# Reading a nanobody interface on TonB

The surface of TonB that this nanobody covers is built from a strand, a short loop and the helix that follows, with another helix at its edge. It mixes small hydrophobic side chains with charged ones. Every structure and binding outcome below comes from computation, and none from experiment.

Target sequence: MQHAFHRALNVAAIAAAMALSQPVFAGNPIKRVDPVYPAEAARAGTTGYVEVEYSVGPDGKVTDVSVVDAKPGRVFVAAAVKAVKQWEFAPGESHGKVKLEFKL

Starting nanobody: QVQLQESGGGLVQAGGSLRLSCAVSGSIFRLDFMDWYRQAPGKQRELVASLLKETVAYYADSVKGRFTITRDNAKNTVYLQMNSLKPEDTAVYYCHAERRIDEDSDETEDYWGQGTQVTVSS

The two are predicted to dock like this:
Amino acid sequence: MQHAFHRALNVAAIAAAMALSQPVFAGNPIKRVDPVYPAEAARAGTTGYVEVEYSVGPDGKVTDVSVVDAKPGRVFVAAAVKAVKQWEFAPGESHGKVKLEFKL
Amino acid sequence: QVQLQESGGGLVQAGGSLRLSCAVSGSIFRLDFMDWYRQAPGKQRELVASLLKETVAYYADSVKGRFTITRDNAKNTVYLQMNSLKPEDTAVYYCHAERRIDEDSDETEDYWGQGTQVTVSS
């Protein structure tokens, strides 16, 4: 944990908790937004995942997100989709697939 | 205030198809999730399919490849197309919606329809 991150140690405790619950992304977006852990799931100790496919438009923005799989139910889907829709990539059409893990 | 009204249930032979409709009073655009649940006698209500806005968010494993959830914004209606029906699909099917109270809140409101019976005979 670097010094530029000392306020981020308090934020980094939150970020470290989120990093412990987040997968490594494939496809190397130039802007990556981490999902926000749903408050009720965090309180209940619920963990899970969402696997999505996405399309990237010519401007590098995500245009479509499809859910391939999710557990449990739809608990994490809104958080995952909201995050991936904010990702940005290098210009040029492409497609990607990612499994977003939610771990405490 | 949002109200949900299901239709399209009935009796059908195994292997057949039904399309359920859920008419939404008010604007469907204010709803975040639109879901179909089902409850068979003696069982807990289970989530069958879900839309998050226009994105398919979920299908139960027991219905994947057979059921399709869609919405028609012009008609303020959500559909559940049920193909290759099996006796174990027999249940009361409920339309459900979840609305975020405002953009900055984690608070939501839930809306339920009254349900429509689907009976699949062997």

Residues are numbered sequentially along each chain, without an antibody numbering scheme. On the target, the strand carries Val67 and Asp69, the loop Gly73 and Arg74, and the helix Val77, Ala78 and Val81. Ala39, Glu40 and Arg43 lie in the helix at the edge. Each design mutates the running best, which at first is the starting nanobody.

## 1. D35A/A57V

D35A/A57V scores far below the starting nanobody. The binder's Asp35, in CDR1, forms a salt bridge with target Arg74, and Ala57, in CDR2, rests against target Val77. Alanine cannot keep the bridge, and valine adds bulk at an existing contact. The variant has no reliable pose, so either cost is only an inference.

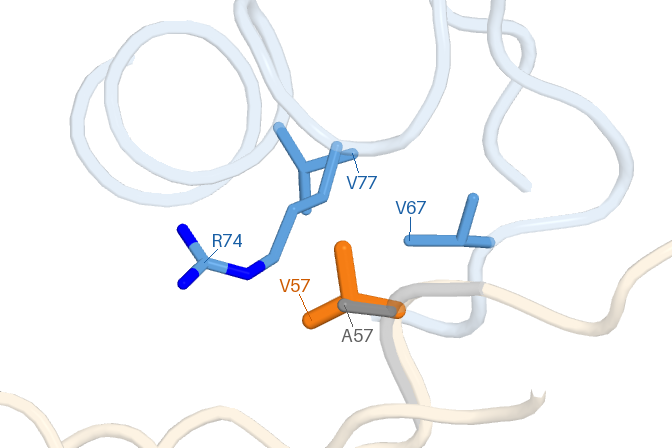
A57V laid onto the earlier pose near Val67, Arg74 and Val77, with the old side chain gray, the new one orange and target residues blue. In every panel, a dashed line is a polar contact in that particular model; the text follows the consensus of the predictions, so the two can differ.

## 2. F33K/T55V

With F33K/T55V, the design lands far below the running best. Phe33 in CDR1 lies against target Arg74 and Ala78, while Thr55 in CDR2 only grazes target Val65 and Val67. No dependable pose emerges. Lysine is the likelier culprit, since it replaces a flat ring with a positive charge beside an arginine.

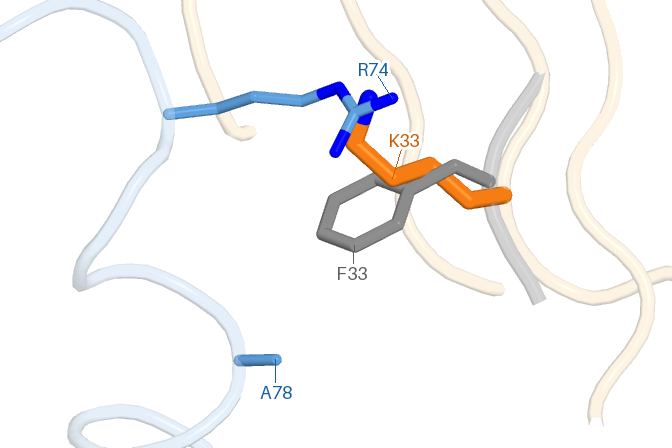
F33K laid onto the earlier pose, with target Arg74 and Ala78.

## 3. F33L/Y58W

F33L/Y58W also scores far below the running best, and its placement is uncertain. Leucine keeps binder position 33 hydrophobic but offers Arg74 no aromatic face. Tyr58 in CDR2 sits against target Gly73, where the backbone is exposed and the larger tryptophan may not fit.

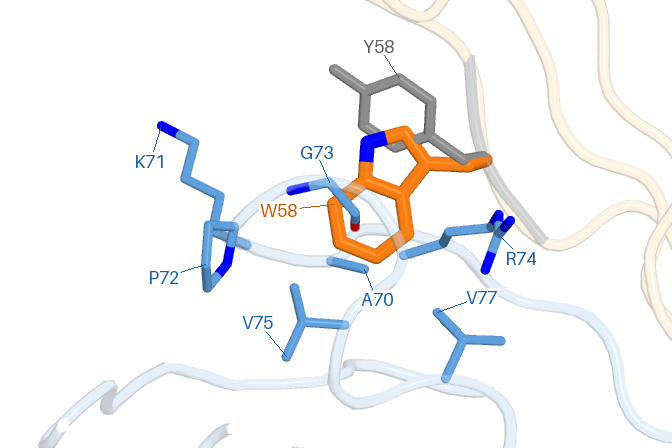
Y58W laid onto the earlier pose, with the target stretch from Ala70 to Val75, plus Val77.

## 4. D35H/S50D

The pair D35H/S50D falls far below the running best. Histidine removes the binder's negative charge at 35, while aspartate adds one at CDR2 position 50, where serine lightly touches target Arg74. The complex cannot be modelled with confidence. A nearby carboxylate is apparently no automatic substitute for the original salt bridge.

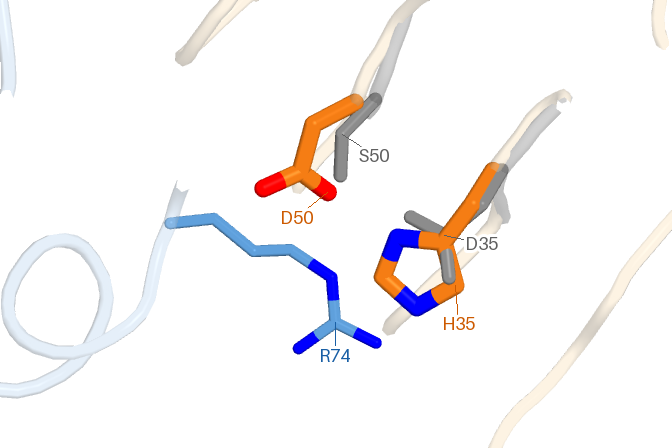
D35H and S50D laid onto the earlier pose beside target Arg74.

## 5. L52Y/S105T

L52Y/S105T scores above the running best. In CDR2, Leu52 contacts target Val77 and Ala78, whereas Tyr52 covers Ala78 and reaches Val81, a turn farther along the helix. In CDR3, Ser105 has no steady contact, and Thr105 brushes target Ala39 and Arg43. The ring's longer reach over a hydrophobic surface is a plausible explanation, although the two mutations are not separated. Both are carried forward.

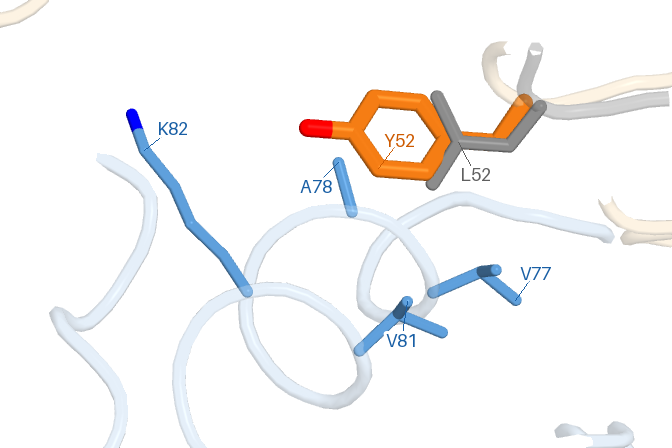
L52Y beside target Val77, Ala78, Val81 and Lys82.

## 6. V56Y/E98N

V56Y/E98N drops far below the new running best. The binder's Glu98, in CDR3, supplies a second salt bridge to target Arg74, which neutral asparagine cannot make. Val56 in CDR2 just reaches target Val67, and tyrosine may be too large there. Without a trustworthy pose, lost charge and added bulk cannot be told apart.

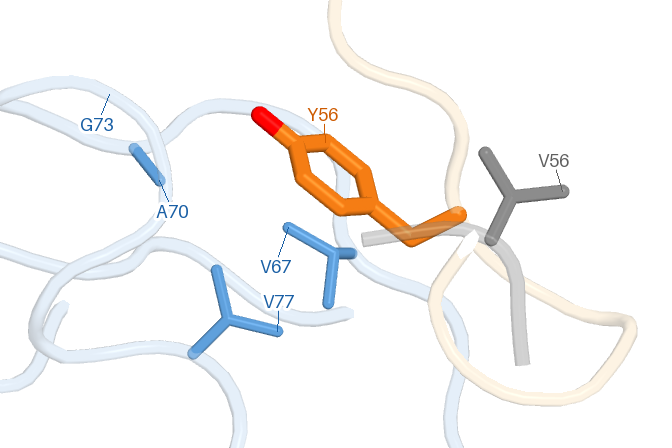
V56Y with target Val67, Ala70, Gly73 and Val77.

## 7. D35Y/T105Y

For D35Y/T105Y, the result is far below the running best, with no settled pose. Tyrosine at binder position 35 gives up the salt bridge to Arg74 and needs much more room. At 105, another large ring replaces a threonine that only skims target Ala39 and Arg43. Losing Asp35 is the thread shared with designs 1 and 4.

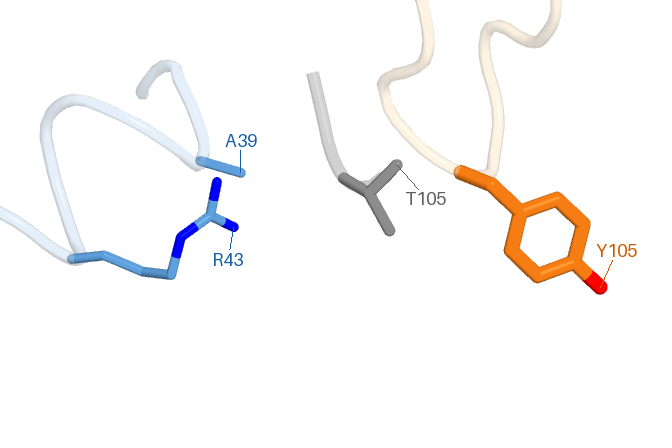
T105Y laid onto the earlier pose near target Ala39 and Arg43.

## 8. S50D/Y52W

S50D/Y52W comes in far below the running best. By now the binder's Ser50 hydrogen-bonds to target Arg74, and Tyr52 lies on Ala78 and Val81. The variant cannot be placed reliably. Aspartate might seem suited to an arginine, but Asp35 and Glu98 already pair with this one, and a third acid could repel them. Tryptophan may also fit the helix less well.

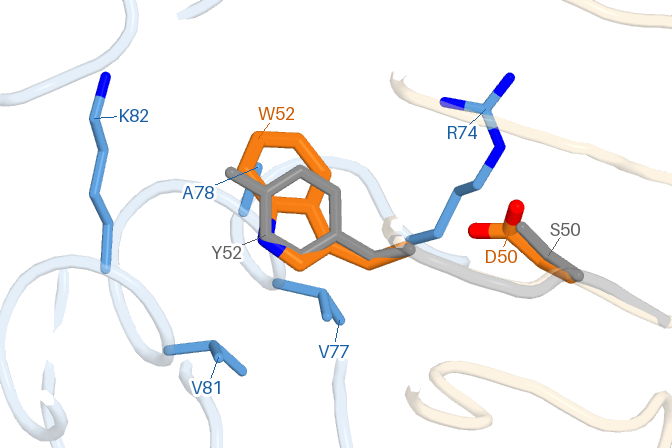
Y52W and S50D laid onto the earlier pose, with target Arg74, Val77, Ala78, Val81 and Lys82.

## 9. Y52L/A57I

Y52L/A57I scores far below the running best and yields no convincing pose. Returning to leucine presumably gives up the tyrosine's reach to target Val81, but the starting nanobody holds a pose with Leu52. Suspicion therefore falls on Ile57, which replaces the alanine against target Val77. As in design 1, a branched side chain may crowd this spot.

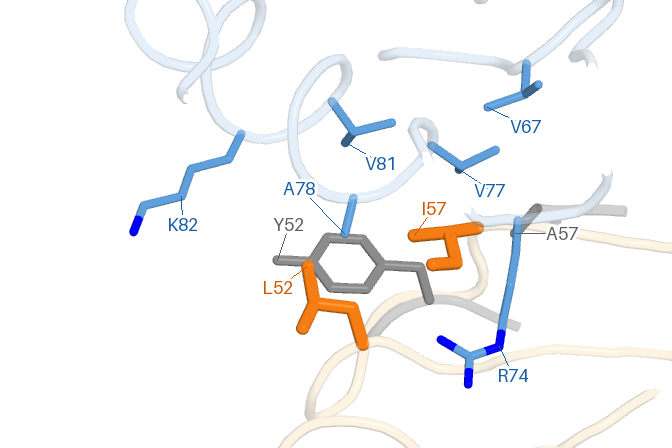
Y52L and A57I with target Val67, Arg74, Val77, Ala78, Val81 and Lys82.

## 10. V56I/Y58V

V56I/Y58V scores far above the running best. Where Val56 only grazes target Val67, Ile56 settles against both Val67 and Val81. Val58 trades the tyrosine's contact with Gly73 for contacts with Val67 and Val77. Branched aliphatic side chains thus meet target valines from both strand and helix.

The neighbors adjust too. Binder Asp35 and Ser50 now press against Arg74, framework Leu47 gains Gly73, and Ala57 loses its contact with Val77. This suggests a closer overall seating, for which neither mutation can claim sole credit. Both join the running best.

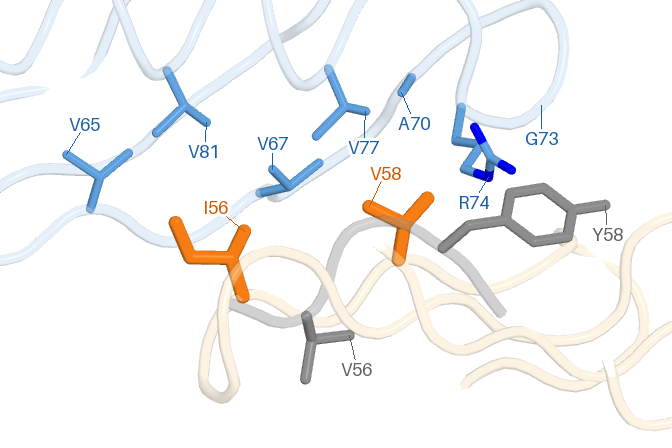
Y58V and V56I with target Val65, Val67, Ala70, Gly73, Arg74, Val77 and Val81.

## 11. L31F/D106G

With L31F/D106G, the design rises above the running best. Position 31 in CDR1 has no steady target contact as either residue. In CDR3, Asp106 hydrogen-bonds to the backbone of target Ala39, while Gly106 only brushes Ala39 and Glu40. However, binder Thr105 gains a backbone hydrogen bond to Arg43. Glycine may let the loop settle, and it removes an acid near Glu40, though an indirect effect of Phe31 remains possible. Both mutations are kept.

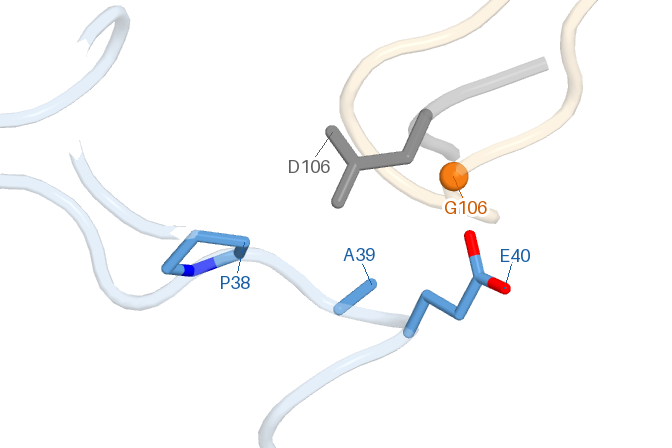
D106G beside target Pro38, Ala39 and Glu40.

## 12. D35L/D104K

D35L/D104K ends far below the running best, with no reliable pose. Leucine is close to aspartate in size, but it cannot form the binder's salt bridge with Arg74. Asp104 in CDR3 makes only slight contact with target Ala39, and lysine reverses its charge. Four different replacements of Asp35 have now fared badly, each alongside a second mutation.

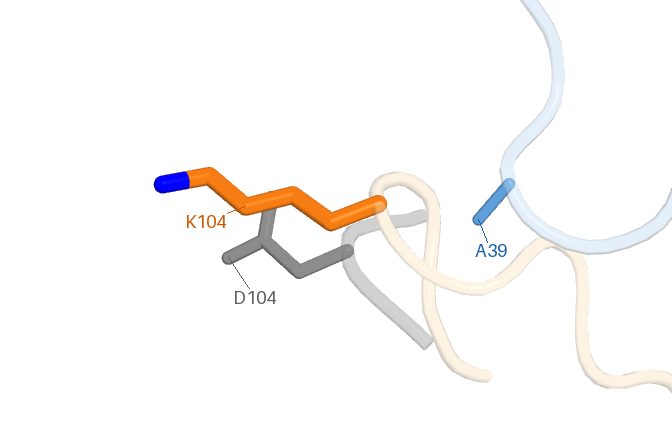
D104K laid onto the earlier pose near target Ala39.

## 13. R30D/T108K

R30D/T108K scores about level with the running best, which stays unchanged. Neither position 30 in CDR1 nor position 108 in CDR3 touches the target steadily, before or after. Even a charge reversal seems to matter little away from the interface.

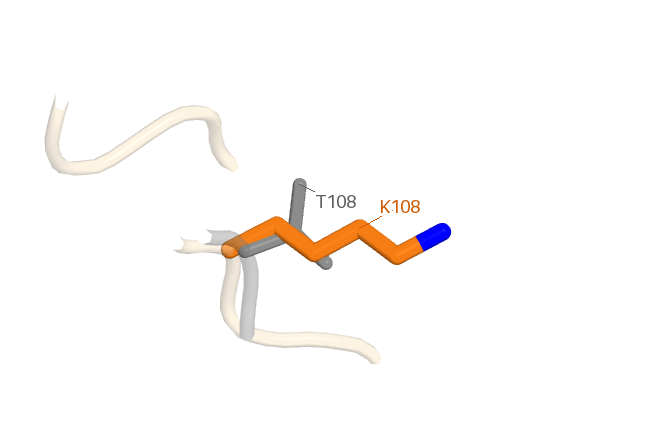
T108K, with no target residue close enough to be drawn.

## 14. F33M/I56M

The design carrying F33M/I56M sits far below the running best. Binder Phe33 covers target Arg74 and Ala78, and Ile56 rests on Val81. Methionine keeps both sites hydrophobic, yet no firm pose is found. Its flexible chain probably reproduces neither a flat ring nor a compact branch, suggesting that shape matters as well as hydrophobicity.

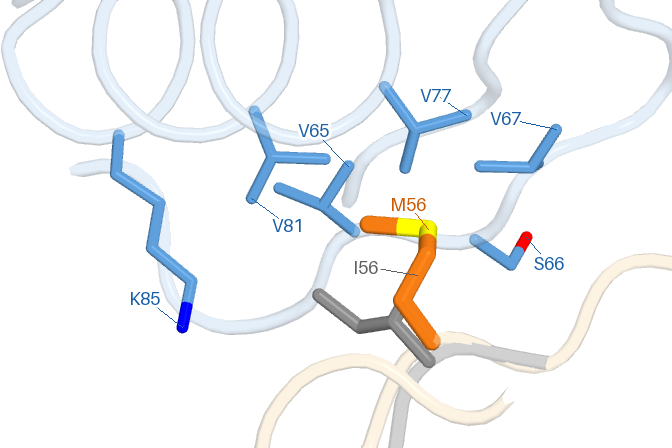
I56M laid onto the earlier pose, with target Val65, Ser66, Val67, Val77, Val81 and Lys85.

## 15. F33Y/G106L

F33Y/G106L scores far below the running best. Here the new contacts can be read: binder Tyr33 keeps Arg74 but loses Ala78, and Leu106 leans on target Glu40 while Thr105 loses its backbone hydrogen bond to Arg43. The added hydroxyl may displace the ring, and leucine may restrict the CDR3 loop. Gaining one contact need not make up for disturbing others.

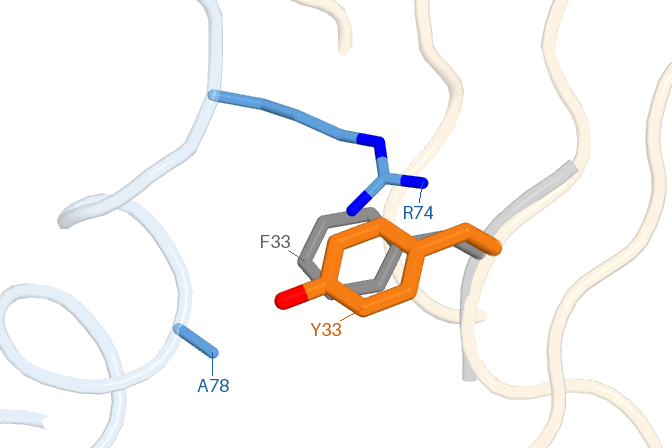
F33Y beside target Arg74 and Ala78.

## 16. F33N/Y52T

F33N/Y52T falls far below the running best and has no credible pose. Binder Phe33 contacts Arg74 and Ala78, while Tyr52 by this stage spans Val77, Ala78 and Val81. Smaller, polar side chains replace both rings, probably leaving much of the target helix uncovered.

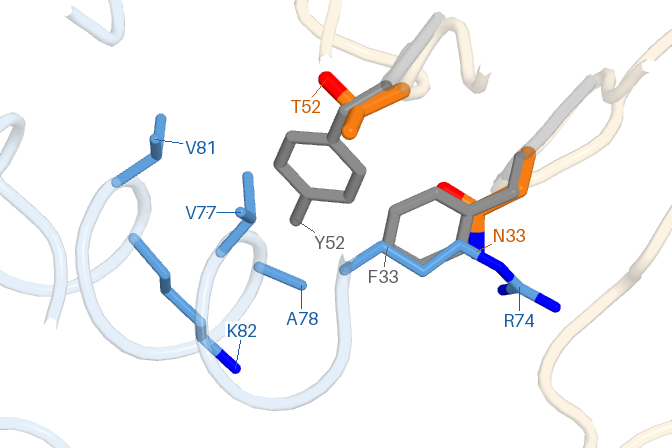
Y52T and F33N with target Arg74, Val77, Ala78, Val81 and Lys82.

## What the target wants from a binder

The best design overall is design 11, which carries L31F/L52Y/V56I/Y58V/S105T/D106G. It scores far above the starting nanobody, and its interface is predicted with confidence.

Final nanobody: QVQLQESGGGLVQAGGSLRLSCAVSGSIFRFDFMDWYRQAPGKQRELVASLYKETIAVYADSVKGRFTITRDNAKNTVYLQMNSLKPEDTAVYYCHAERRIDEDTGETEDYWGQGTQVTVSS

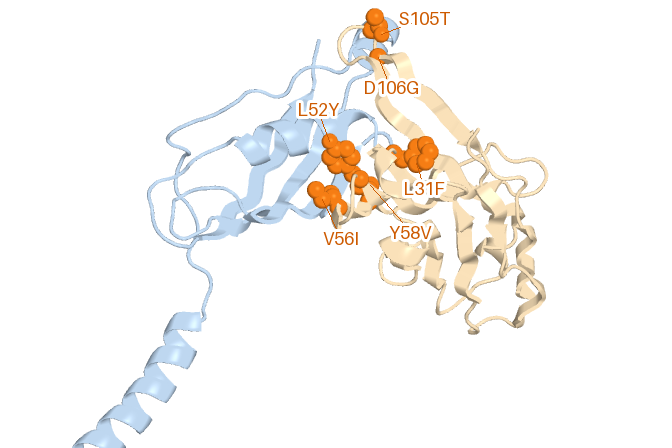
The whole final complex, with the target pale blue, the binder pale orange and side chains that differ from the start as orange spheres.

The predictions favor a binder organized around target Arg74. Asp35 and Glu98 supply salt bridges, Phe33 supplies an aromatic face that also covers Ala78, and Leu47 and a small, neutral Ser50 complete the surroundings. Every design that replaces Phe33, Asp35, Ser50 or Glu98 scores far below the running best, although each also carries another mutation.

Over the target's hydrophobic patch, the predictions favor tyrosine at binder position 52 to span Val77, Ala78 and Val81, isoleucine at 56 against Val81, and valine at 58 against Val67 and Val77. Position 57 appears best left as alanine.

At the rim, the modelled complex pairs binder Asp61 with target Lys71, Lys64 with Asp69, and Glu103 with Lys82, though no design tests these salt bridges. Glycine at 106 accompanies the backbone hydrogen bond from binder Thr105 to target Arg43.

The predictions argue against removing the acids at Arg74 or adding another at 50, against swapping fitted side chains for ones that are merely hydrophobic, and against extra bulk at 57, 58 or 106.